Researcher: The target is a lactadherin-like protein from Montipora foliosa, possibly a single domain of it: MSKPHVPYGTKRYRDREKQGDCIDWDLGMENGLIPYERITASSAYPSDQTRFGRLNDVRGSWCGHWEIANKYLQIDLQSLHVICAVSTQGHPAGHRWVKKYTLQSSIDNKRWTDYKENGLVKIFDGNNDGNTAKKNVLSNVLITRWLRFVVKDYYFEPCMRT

The starting design is a 76-residue minibinder: LPIYLSEEEKESIAEQANEIVQEREVTSVEEAMEIVIKVMEENLGVDLEDEDLDDSAVVNDIAQKVFLENPELINQ

This is the structural model for those sequences.
């Protein structure tokens, strides 16, 4: 609950995101609300495809190709959602994980912008092991349909479940 | 070439767009976005399809203000 000042029960929508209408964990990935065709990426190793990019999937993880400069995992949420928090894990076998990432978002899959806090692109601290889920709360309102996790730093290979 | 607008300019454009969205009872995110873009073009005197202009940040900021005033467009 990081939203500011306006009392609960007001007509101002942004102060009411906590009523359970916002995404605050895994984007619908773990429970299968997001079908596989809505999970895409800039690149993927053959054994580390986007179908493994779901939180708590024990079979594997998405891993971006290290040679590709712009590495991201992309989720189509299928409609506009308010995003309150996101969660990430590394590779379930260990030894590979994203250490830092940014979020990019789009309402129309055409115009993409970076998520910012305090006027600066927010660089989130990601994972430091393969299996511990790391939750990151967004302090600014984000309303979007398409969301990218853009890798900024990683250990060994840029692997992520979200 | 990025487009920069002050918070006051973004709020003014968002208010104009919101009046149209509500007057027309828009239920489509796509139509709401079209309205935002058209109001921006009229206020700025530009064609936002011009590939030299990067409108992504300001369009998304203004659209978000409109969605906050029209929550029925969210989670549809």
């Amino acid at each position: 609950m990081s939203k500011p000042h306006v009392p609960y029960g007001t007509k101002r929508y942004r102060d009411r995101e906590k009523q359970g209408d916002c995404i605050d964990w895994d984007l619908g990935m773990e429970n299968g609300l997001i079908p596989y065709e809505r999970i895409t990426a800039s690149s993927a190793y053959p054994s580390d495809q986007t179908r493994f990019g779901r939180l708590n999937d024990v079979r594997g993880s998405w891993c971006g190709h290290w040679e590709i400069a712009n590495k991201y995992l992309q989720i189509d949420l299928q409609s506009l959602h308010v995003i309150c928090a996101v969660s990430t894990q590394g590779h379930p076998a260990g030894h590979r994980w994203v250490k830092k990432y940014t979020l990019q978002s789009s309402i129309d899959n055409k115009r993409w912008t970076d998520y910012k806090e305090n006027g600066l692109v927010k660089i989130f601290d990601g994972n430091n092991d393969g299996n511990t889920a790391k939750k990151n709360v967004l302090s600014n309102v984000l309303i979007t349909r398409w969301l990218r996790f853009v890798v900024k730093d990683y250990y060994f290979e840029p692997c992520m479940r979200t | 070439l990025p487009i920069y607008l002050s918070e006051e300019e973004k709020e003014s454009i968002a208010e104009q767009a919101n009046e149209i969205v509500q007057e027309r009872e828009v239920t489509s995110v796509e139509e709401a976005m079209e309205i935002v873009i058209k109001v921006m073009e009229e206020n700025l005197g530009v064609d936002l399809e011009d590939e030299d202009l990067d409108d992504s940040a300001v369009v998304n900021d203004i659209a978000q203000k409109v969605f906050l005033e029209n929550p029925e467009l969210i989670n549809q």

How does it sit?

Modeller: All structures here are computed, and each change in binding is a structure prediction model's rating of the interface, with nothing measured. The binder's second and third helices and its tail lie against target loops. Binder Phe67 rests on target Leu80, Ile107 and Ile143, a hydrophobic patch that Val29, Met33, Leu68 and Ile74 help cover. Binder Ile37, Ser56 and Val59 flank target Arg111, which forms a salt bridge with Asp55.

Researcher: The first trial makes Ala57Glu in the third helix and Leu73Phe in the tail. The old residues only graze target Thr113 and Leu80, respectively. What happens?

Modeller: The variant is a better predicted binder and becomes the working design. Glu57 lies against target Thr113 and forms a salt bridge with Lys116, while Phe73 still only grazes Leu80. The binder shifts, losing Asn60's hydrogen bond to target Thr113 and Gln64's contact with Val141. The charge pair plausibly helps, but neither mutation is tested alone.

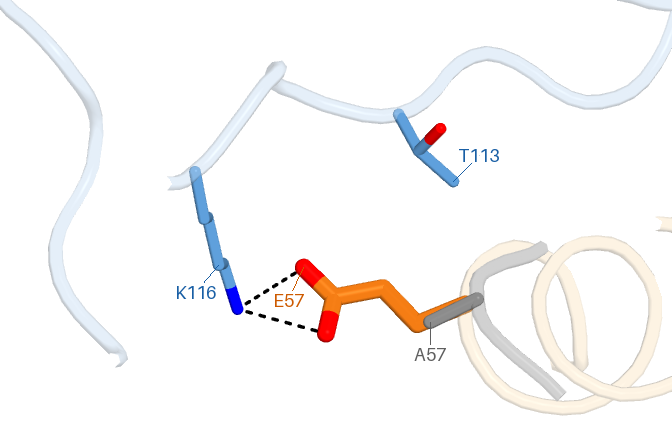
Ala57Glu beside target Thr113 and Lys116, with the old side chain gray, the new one orange and target residues blue. These views use one predicted model apiece and draw its polar contacts as dashes; a bond that most other predictions lack is treated as absent in the text.

Researcher: What about Asn75Leu? This tail asparagine hydrogen-bonds to target His81, and its backbone pairs with that of Leu80.

Modeller: It is inferior by the score, so Asn75 stays. Leucine keeps the backbone bond and touches target Ser79, but the His81 bond goes. A polar side chain probably suits this edge better.

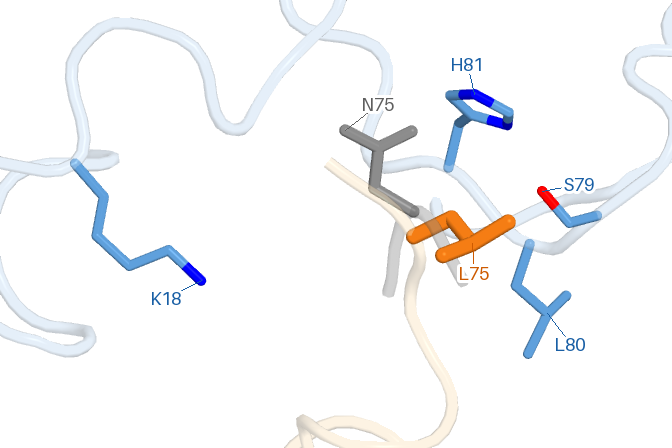
Asn75Leu with target Ser79, Leu80 and His81.

Researcher: Lys38Ser changes a second-helix residue with no lasting target contact. Does it matter?

Modeller: The variant is more likely to bind, by the model, and Ser38 joins the working design. The pose moves, but serine makes no lasting contact either, so the contacts leave the gain unexplained.

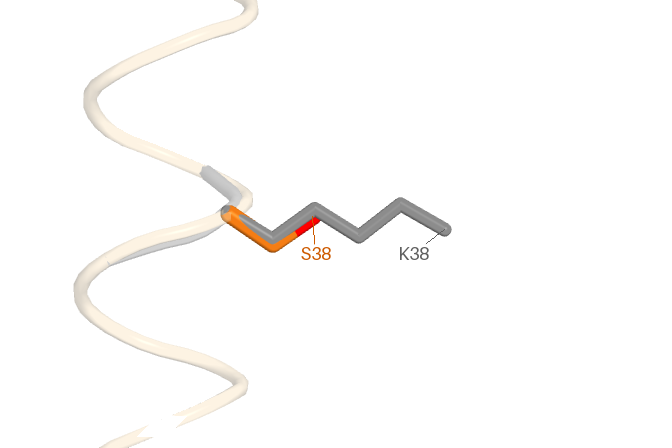
Lys38Ser, with the old binder overlaid on the new pose.

Researcher: And Glu51Pro in a loop, with Ile62Val in the third helix? Neither old residue engages the target.

Modeller: Predicted binding is about the same, and neither is kept. Both remain off the interface. Binder Leu48 gains a backbone hydrogen bond to target Arg111 as Ile37 loses touch with it, perhaps an even trade.

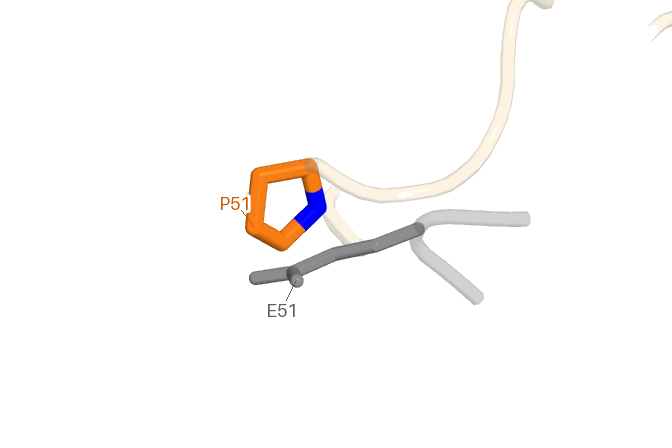
The binder's Glu51Pro site.

Researcher: Next come Glu8Arg, Glu15Gly, Ser56Glu and Val59Tyr. The glutamates are in the first helix, off the interface, while Ser56 and Val59 lie against target Arg111.

Modeller: That set gives a poorer predicted binder and is dropped. Both new third-helix residues still touch target Arg111, Glu56 hydrogen-bonds to the Trp112 backbone, and Tyr59 reaches Ile107. Binder Met33 and Gln64 also gain contacts, though Ile37 leaves Arg111. Added contacts need not help: the larger side chains may crowd the site, or glycine may weaken the first helix.

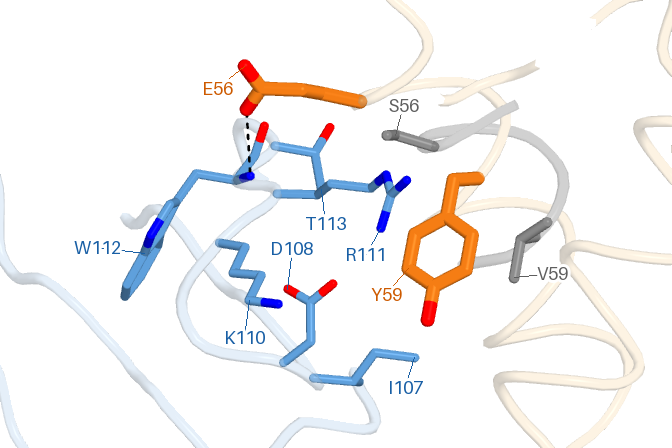
Ser56Glu and Val59Tyr near target Ile107, Arg111 and Trp112.

Researcher: How do Glu8Ile, Glu11Ile, Phe67His and Ile74Gly fare? The glutamates make no steady contact, Phe67 covers the hydrophobic patch, and Ile74 touches target His81, Val82 and Ile143.

Modeller: The variant is far less likely to bind, by the model, and is discarded. It cannot be placed reliably, so new contacts are unknown. Histidine is more polar than phenylalanine and glycine has no side chain, so lost hydrophobic packing is a likely cause.

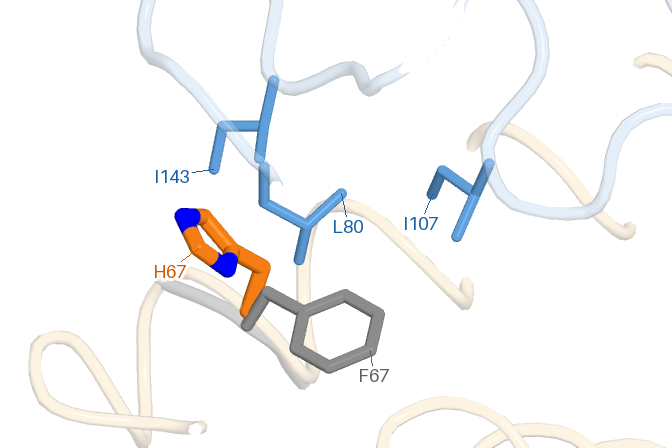
Phe67His overlaid on the earlier pose, with target Leu80, Ile107 and Ile143.

Researcher: What of Val39Thr, in the second helix and off the interface?

Modeller: It is level by the score, and Val39 stays. Threonine is similar in shape and likewise has no steady target contact.

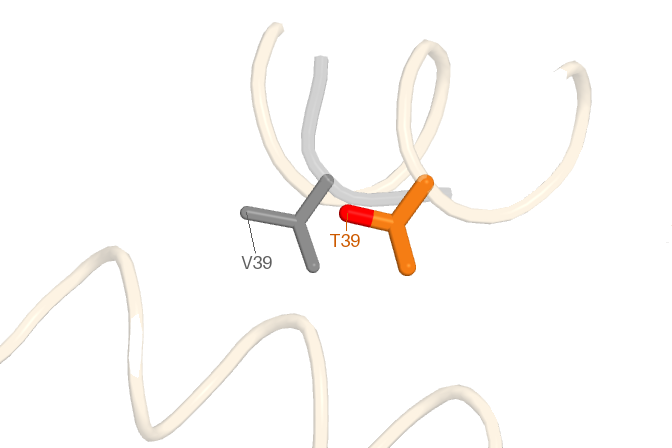
The binder's Val39Thr site.

Researcher: Glu8Lys reverses a charge that has no target partner. Any effect?

Modeller: Predicted binding hardly moves, so it is not adopted. Lysine finds no partner either.

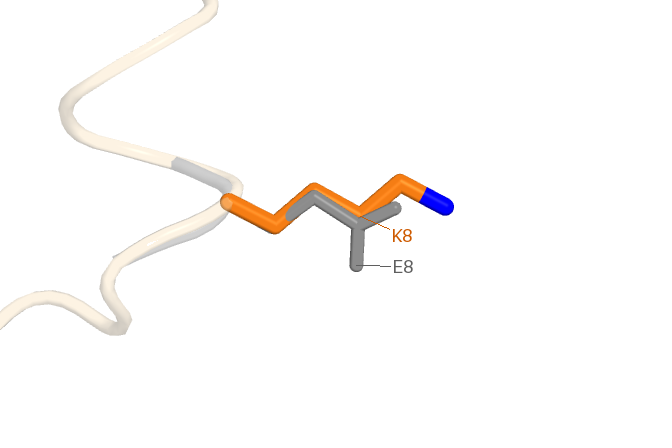
Glu8Lys, with the old binder overlaid on the new pose.

Researcher: Now take Glu19Asp, Gln22Asn, Leu44Lys and Phe67Val. Of the old residues, only Phe67 engages the target, at Leu80, Ile107 and Ile143.

Modeller: This is a much poorer predicted binder, and the working design stands. Val67 reaches target Leu80 and Ile143 but not Ile107. Binder Val29 moves from Leu80 to Ile107, and Met33 meets target Arg111 as Ile37 and Asp55 lose their packing there. Valine is probably too small to span the patch, though Leu44Lys could also disturb the fold.

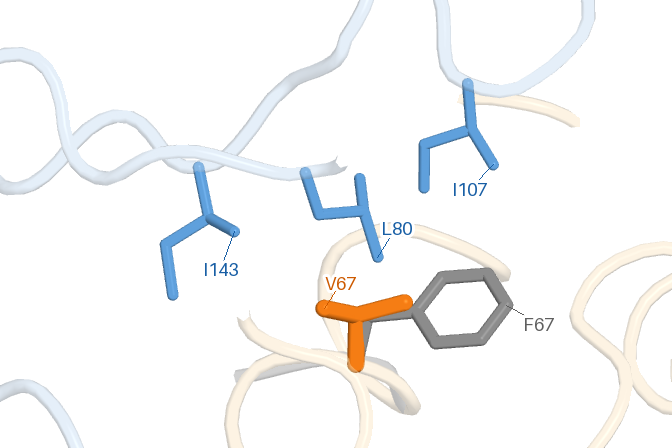
Phe67Val with target Leu80, Ile107 and Ile143, the old binder overlaid on the new pose.

Researcher: Another trial combines Glu9Arg, Asn60Ser, Phe67Tyr and Asn75Lys. Glu9 is off the interface, Asn60 touches target Thr113, Phe67 sits on the patch, and Asn75 pairs with the target Leu80 backbone.

Modeller: It is far inferior by the score and is set aside. No trustworthy pose emerges. Tyrosine's hydroxyl may be hard to bury in the patch, but three interface positions change together, so the cause is uncertain.

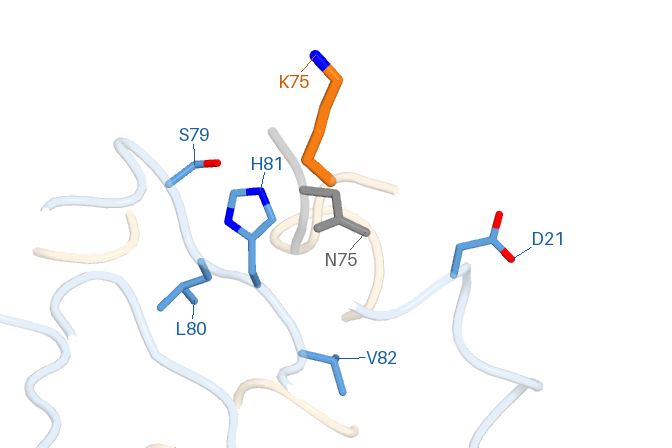
Asn75Lys overlaid on the earlier pose, near target Asp21, Leu80 and His81.

Researcher: What about Tyr4Arg, Leu44Phe, Ser56Phe and Ala63Leu? The first two have no steady contact, Ser56 touches target Arg111, and Ala63 brushes Ile107.

Modeller: Binding is less likely, by the model, and none is kept. Phe56 spreads over target Ile107, Arg111 and Thr113, while Leu63 still only brushes Ile107. Binder Met33 and Leu53 move onto Arg111, and Ile37 and Asp55 no longer pack there. As with glutamate, bulk at position 56 may unsettle this region.

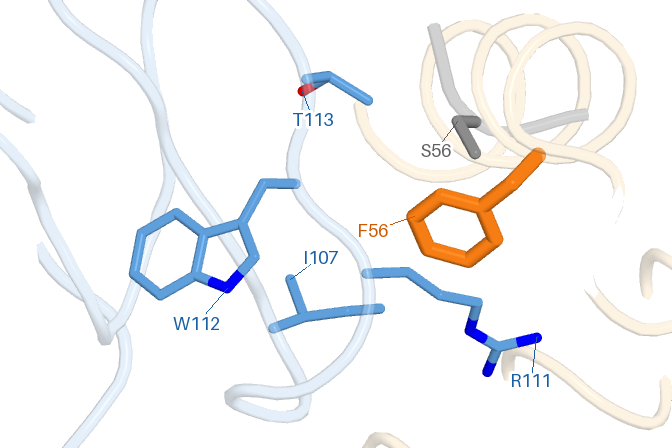
Ser56Phe with target Ile107, Arg111 and Thr113.

Researcher: And Glu23Ser, at a first-helix position that does not engage the target?

Modeller: It is an equivalent predicted binder, so Glu23 remains. Serine also stays out of the interface.

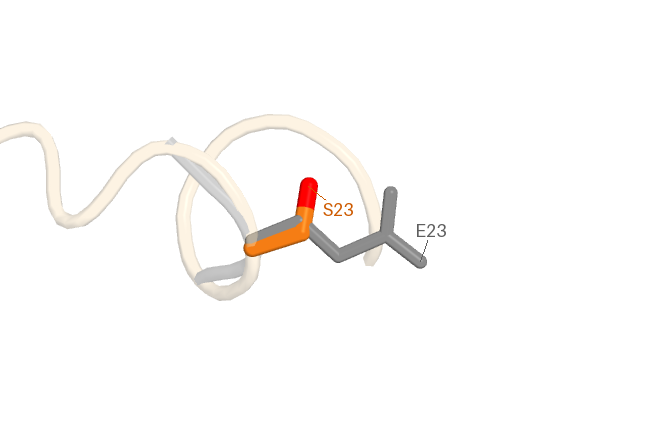
Glu23Ser, with the old binder overlaid on the new pose.

Researcher: How does Glu51Pro do alone, replacing that unpartnered loop glutamate?

Modeller: The score again shows no real change, and it is left out. Proline has no steady contact. Binder Asn75 gains a hydrogen bond to target Ser79, without evident benefit.

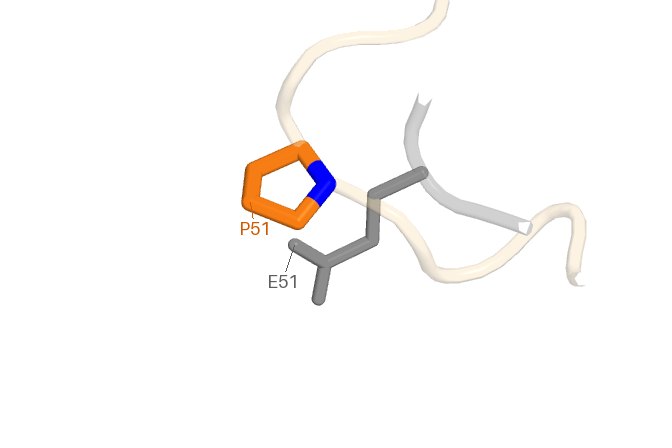
Glu51Pro in its binder loop.

Researcher: Does Glu9Lys, another charge reversal off the interface, make a difference?

Modeller: Binding is about as likely, by the model, and it is not retained. Lys9 finds nothing to pair with on the target.

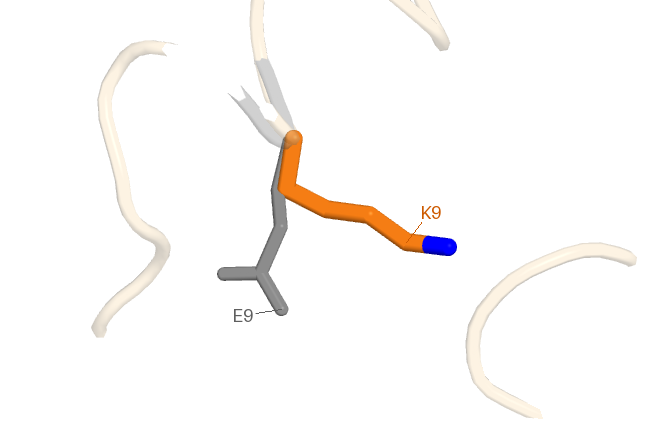
Glu9Lys, with the old binder overlaid on the new pose.

Researcher: What if Glu8Ala simply removes the unpartnered charge next door?

Modeller: The two designs are comparable by the score, so Glu8 stays. Alanine makes no steady contact, and charge here seems to matter little.

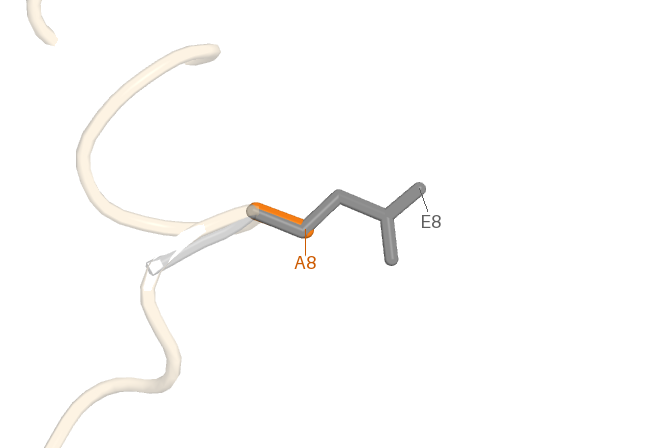
Glu8Ala, with the old binder overlaid on the new pose.

Researcher: Consider Glu9Gln and Asn18Ser in the first helix, Met40Leu in the second, and Glu72Ser in the tail. None of the old residues has a lasting target contact.

Modeller: The result is superior by the score and becomes the working design. The new residues stay off the interface too, but the binder shifts and Leu68 now rests on target Val141. The effect is probably indirect, and no single mutation can be credited.

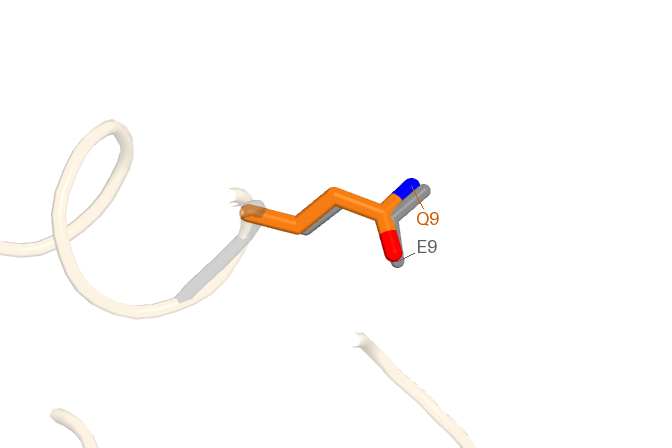
Glu9Gln, with the old binder overlaid on the new pose.

Researcher: Then what of Leu68Gln, where leucine touches target Val141 and Ile143?

Modeller: It is a similar predicted binder, and Leu68 stays. Glutamine keeps the Val141 contact and loses Ile143, suggesting that this position tolerates some polarity.

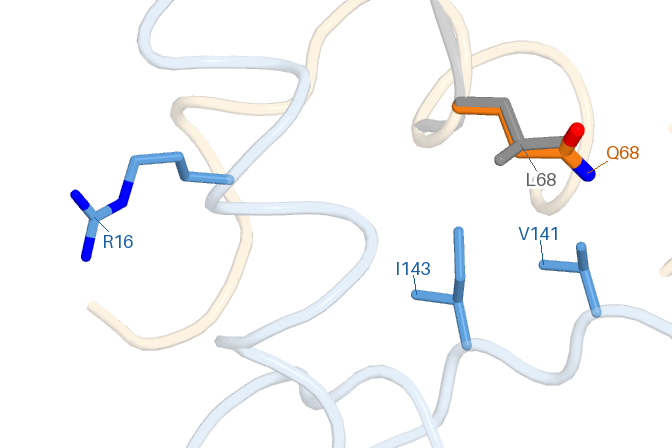
Leu68Gln near target Arg16, Val141 and Ile143.

Researcher: And Val29Phe, Asn60Leu, Leu68Val and Asn75Val? Val29 touches target Leu80, Asn60 again hydrogen-bonds to Thr113, Leu68 rests on Val141 and Ile143, and Asn75 bonds to the backbones of Asp21 and Leu80.

Modeller: The variant is much less likely to bind, by the model, and is rejected. Its placement is too uncertain to read contacts from. Replacing both asparagines removes side chains that can hydrogen-bond, and Phe29 may crowd the patch, but these effects cannot be separated.

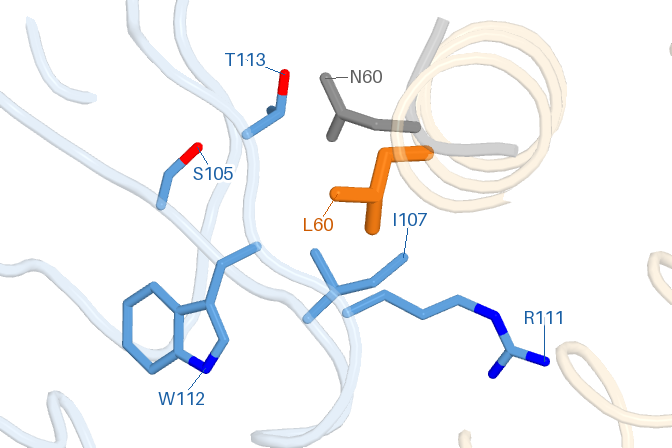
Asn60Leu near target Ile107, Arg111 and Thr113.

Researcher: Which design is best overall?

Modeller: The one carrying Glu9Gln, Asn18Ser, Lys38Ser, Met40Leu, Ala57Glu, Glu72Ser and Leu73Phe. It is a far better predicted binder than the start, with a confidently modelled interface: LPIYLSEEQKESIAEQASEIVQEREVTSVEEAMEIVISVLEENLGVDLEDEDLDDSEVVNDIAQKVFLENPSFINQ

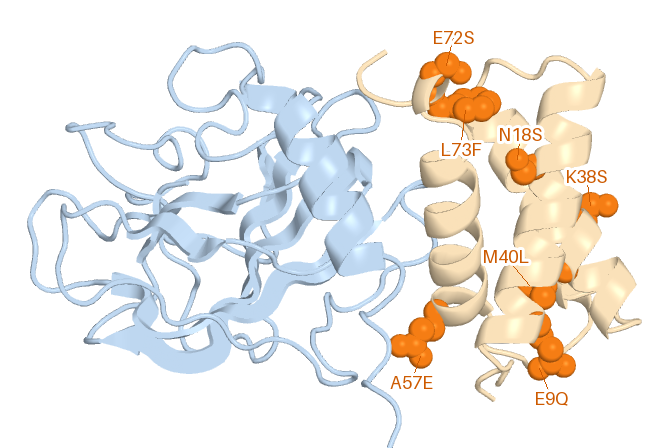
The whole final complex, with the target pale blue, the binder pale orange and side chains that differ from the start as orange spheres.

Researcher: So what does this target want?

Modeller: The predictions favor hydrophobic cover for target Leu80, Ile107 and Ile143, centered on binder Phe67 and supported by Val29, Met33 and Ile74. They favor acidic residues at binder positions 55 and 57, facing target Arg111 and Lys116, with compact side chains at 56 and 59. Polar Asn60, Gln64 and Asn75 supply hydrogen bonds to target Thr113 and the backbones of Ile143 and Asp21, while the tail's backbone pairs with Leu80. Position 68 accepts leucine or glutamine, and charge at 8 and 9 matters little on its own.

The clearest thing to avoid is leucine at 75, which lowers predicted binding by itself. Replacing Phe67 or adding bulk beside target Arg111 also looks unfavorable, though that evidence comes only from combined mutations.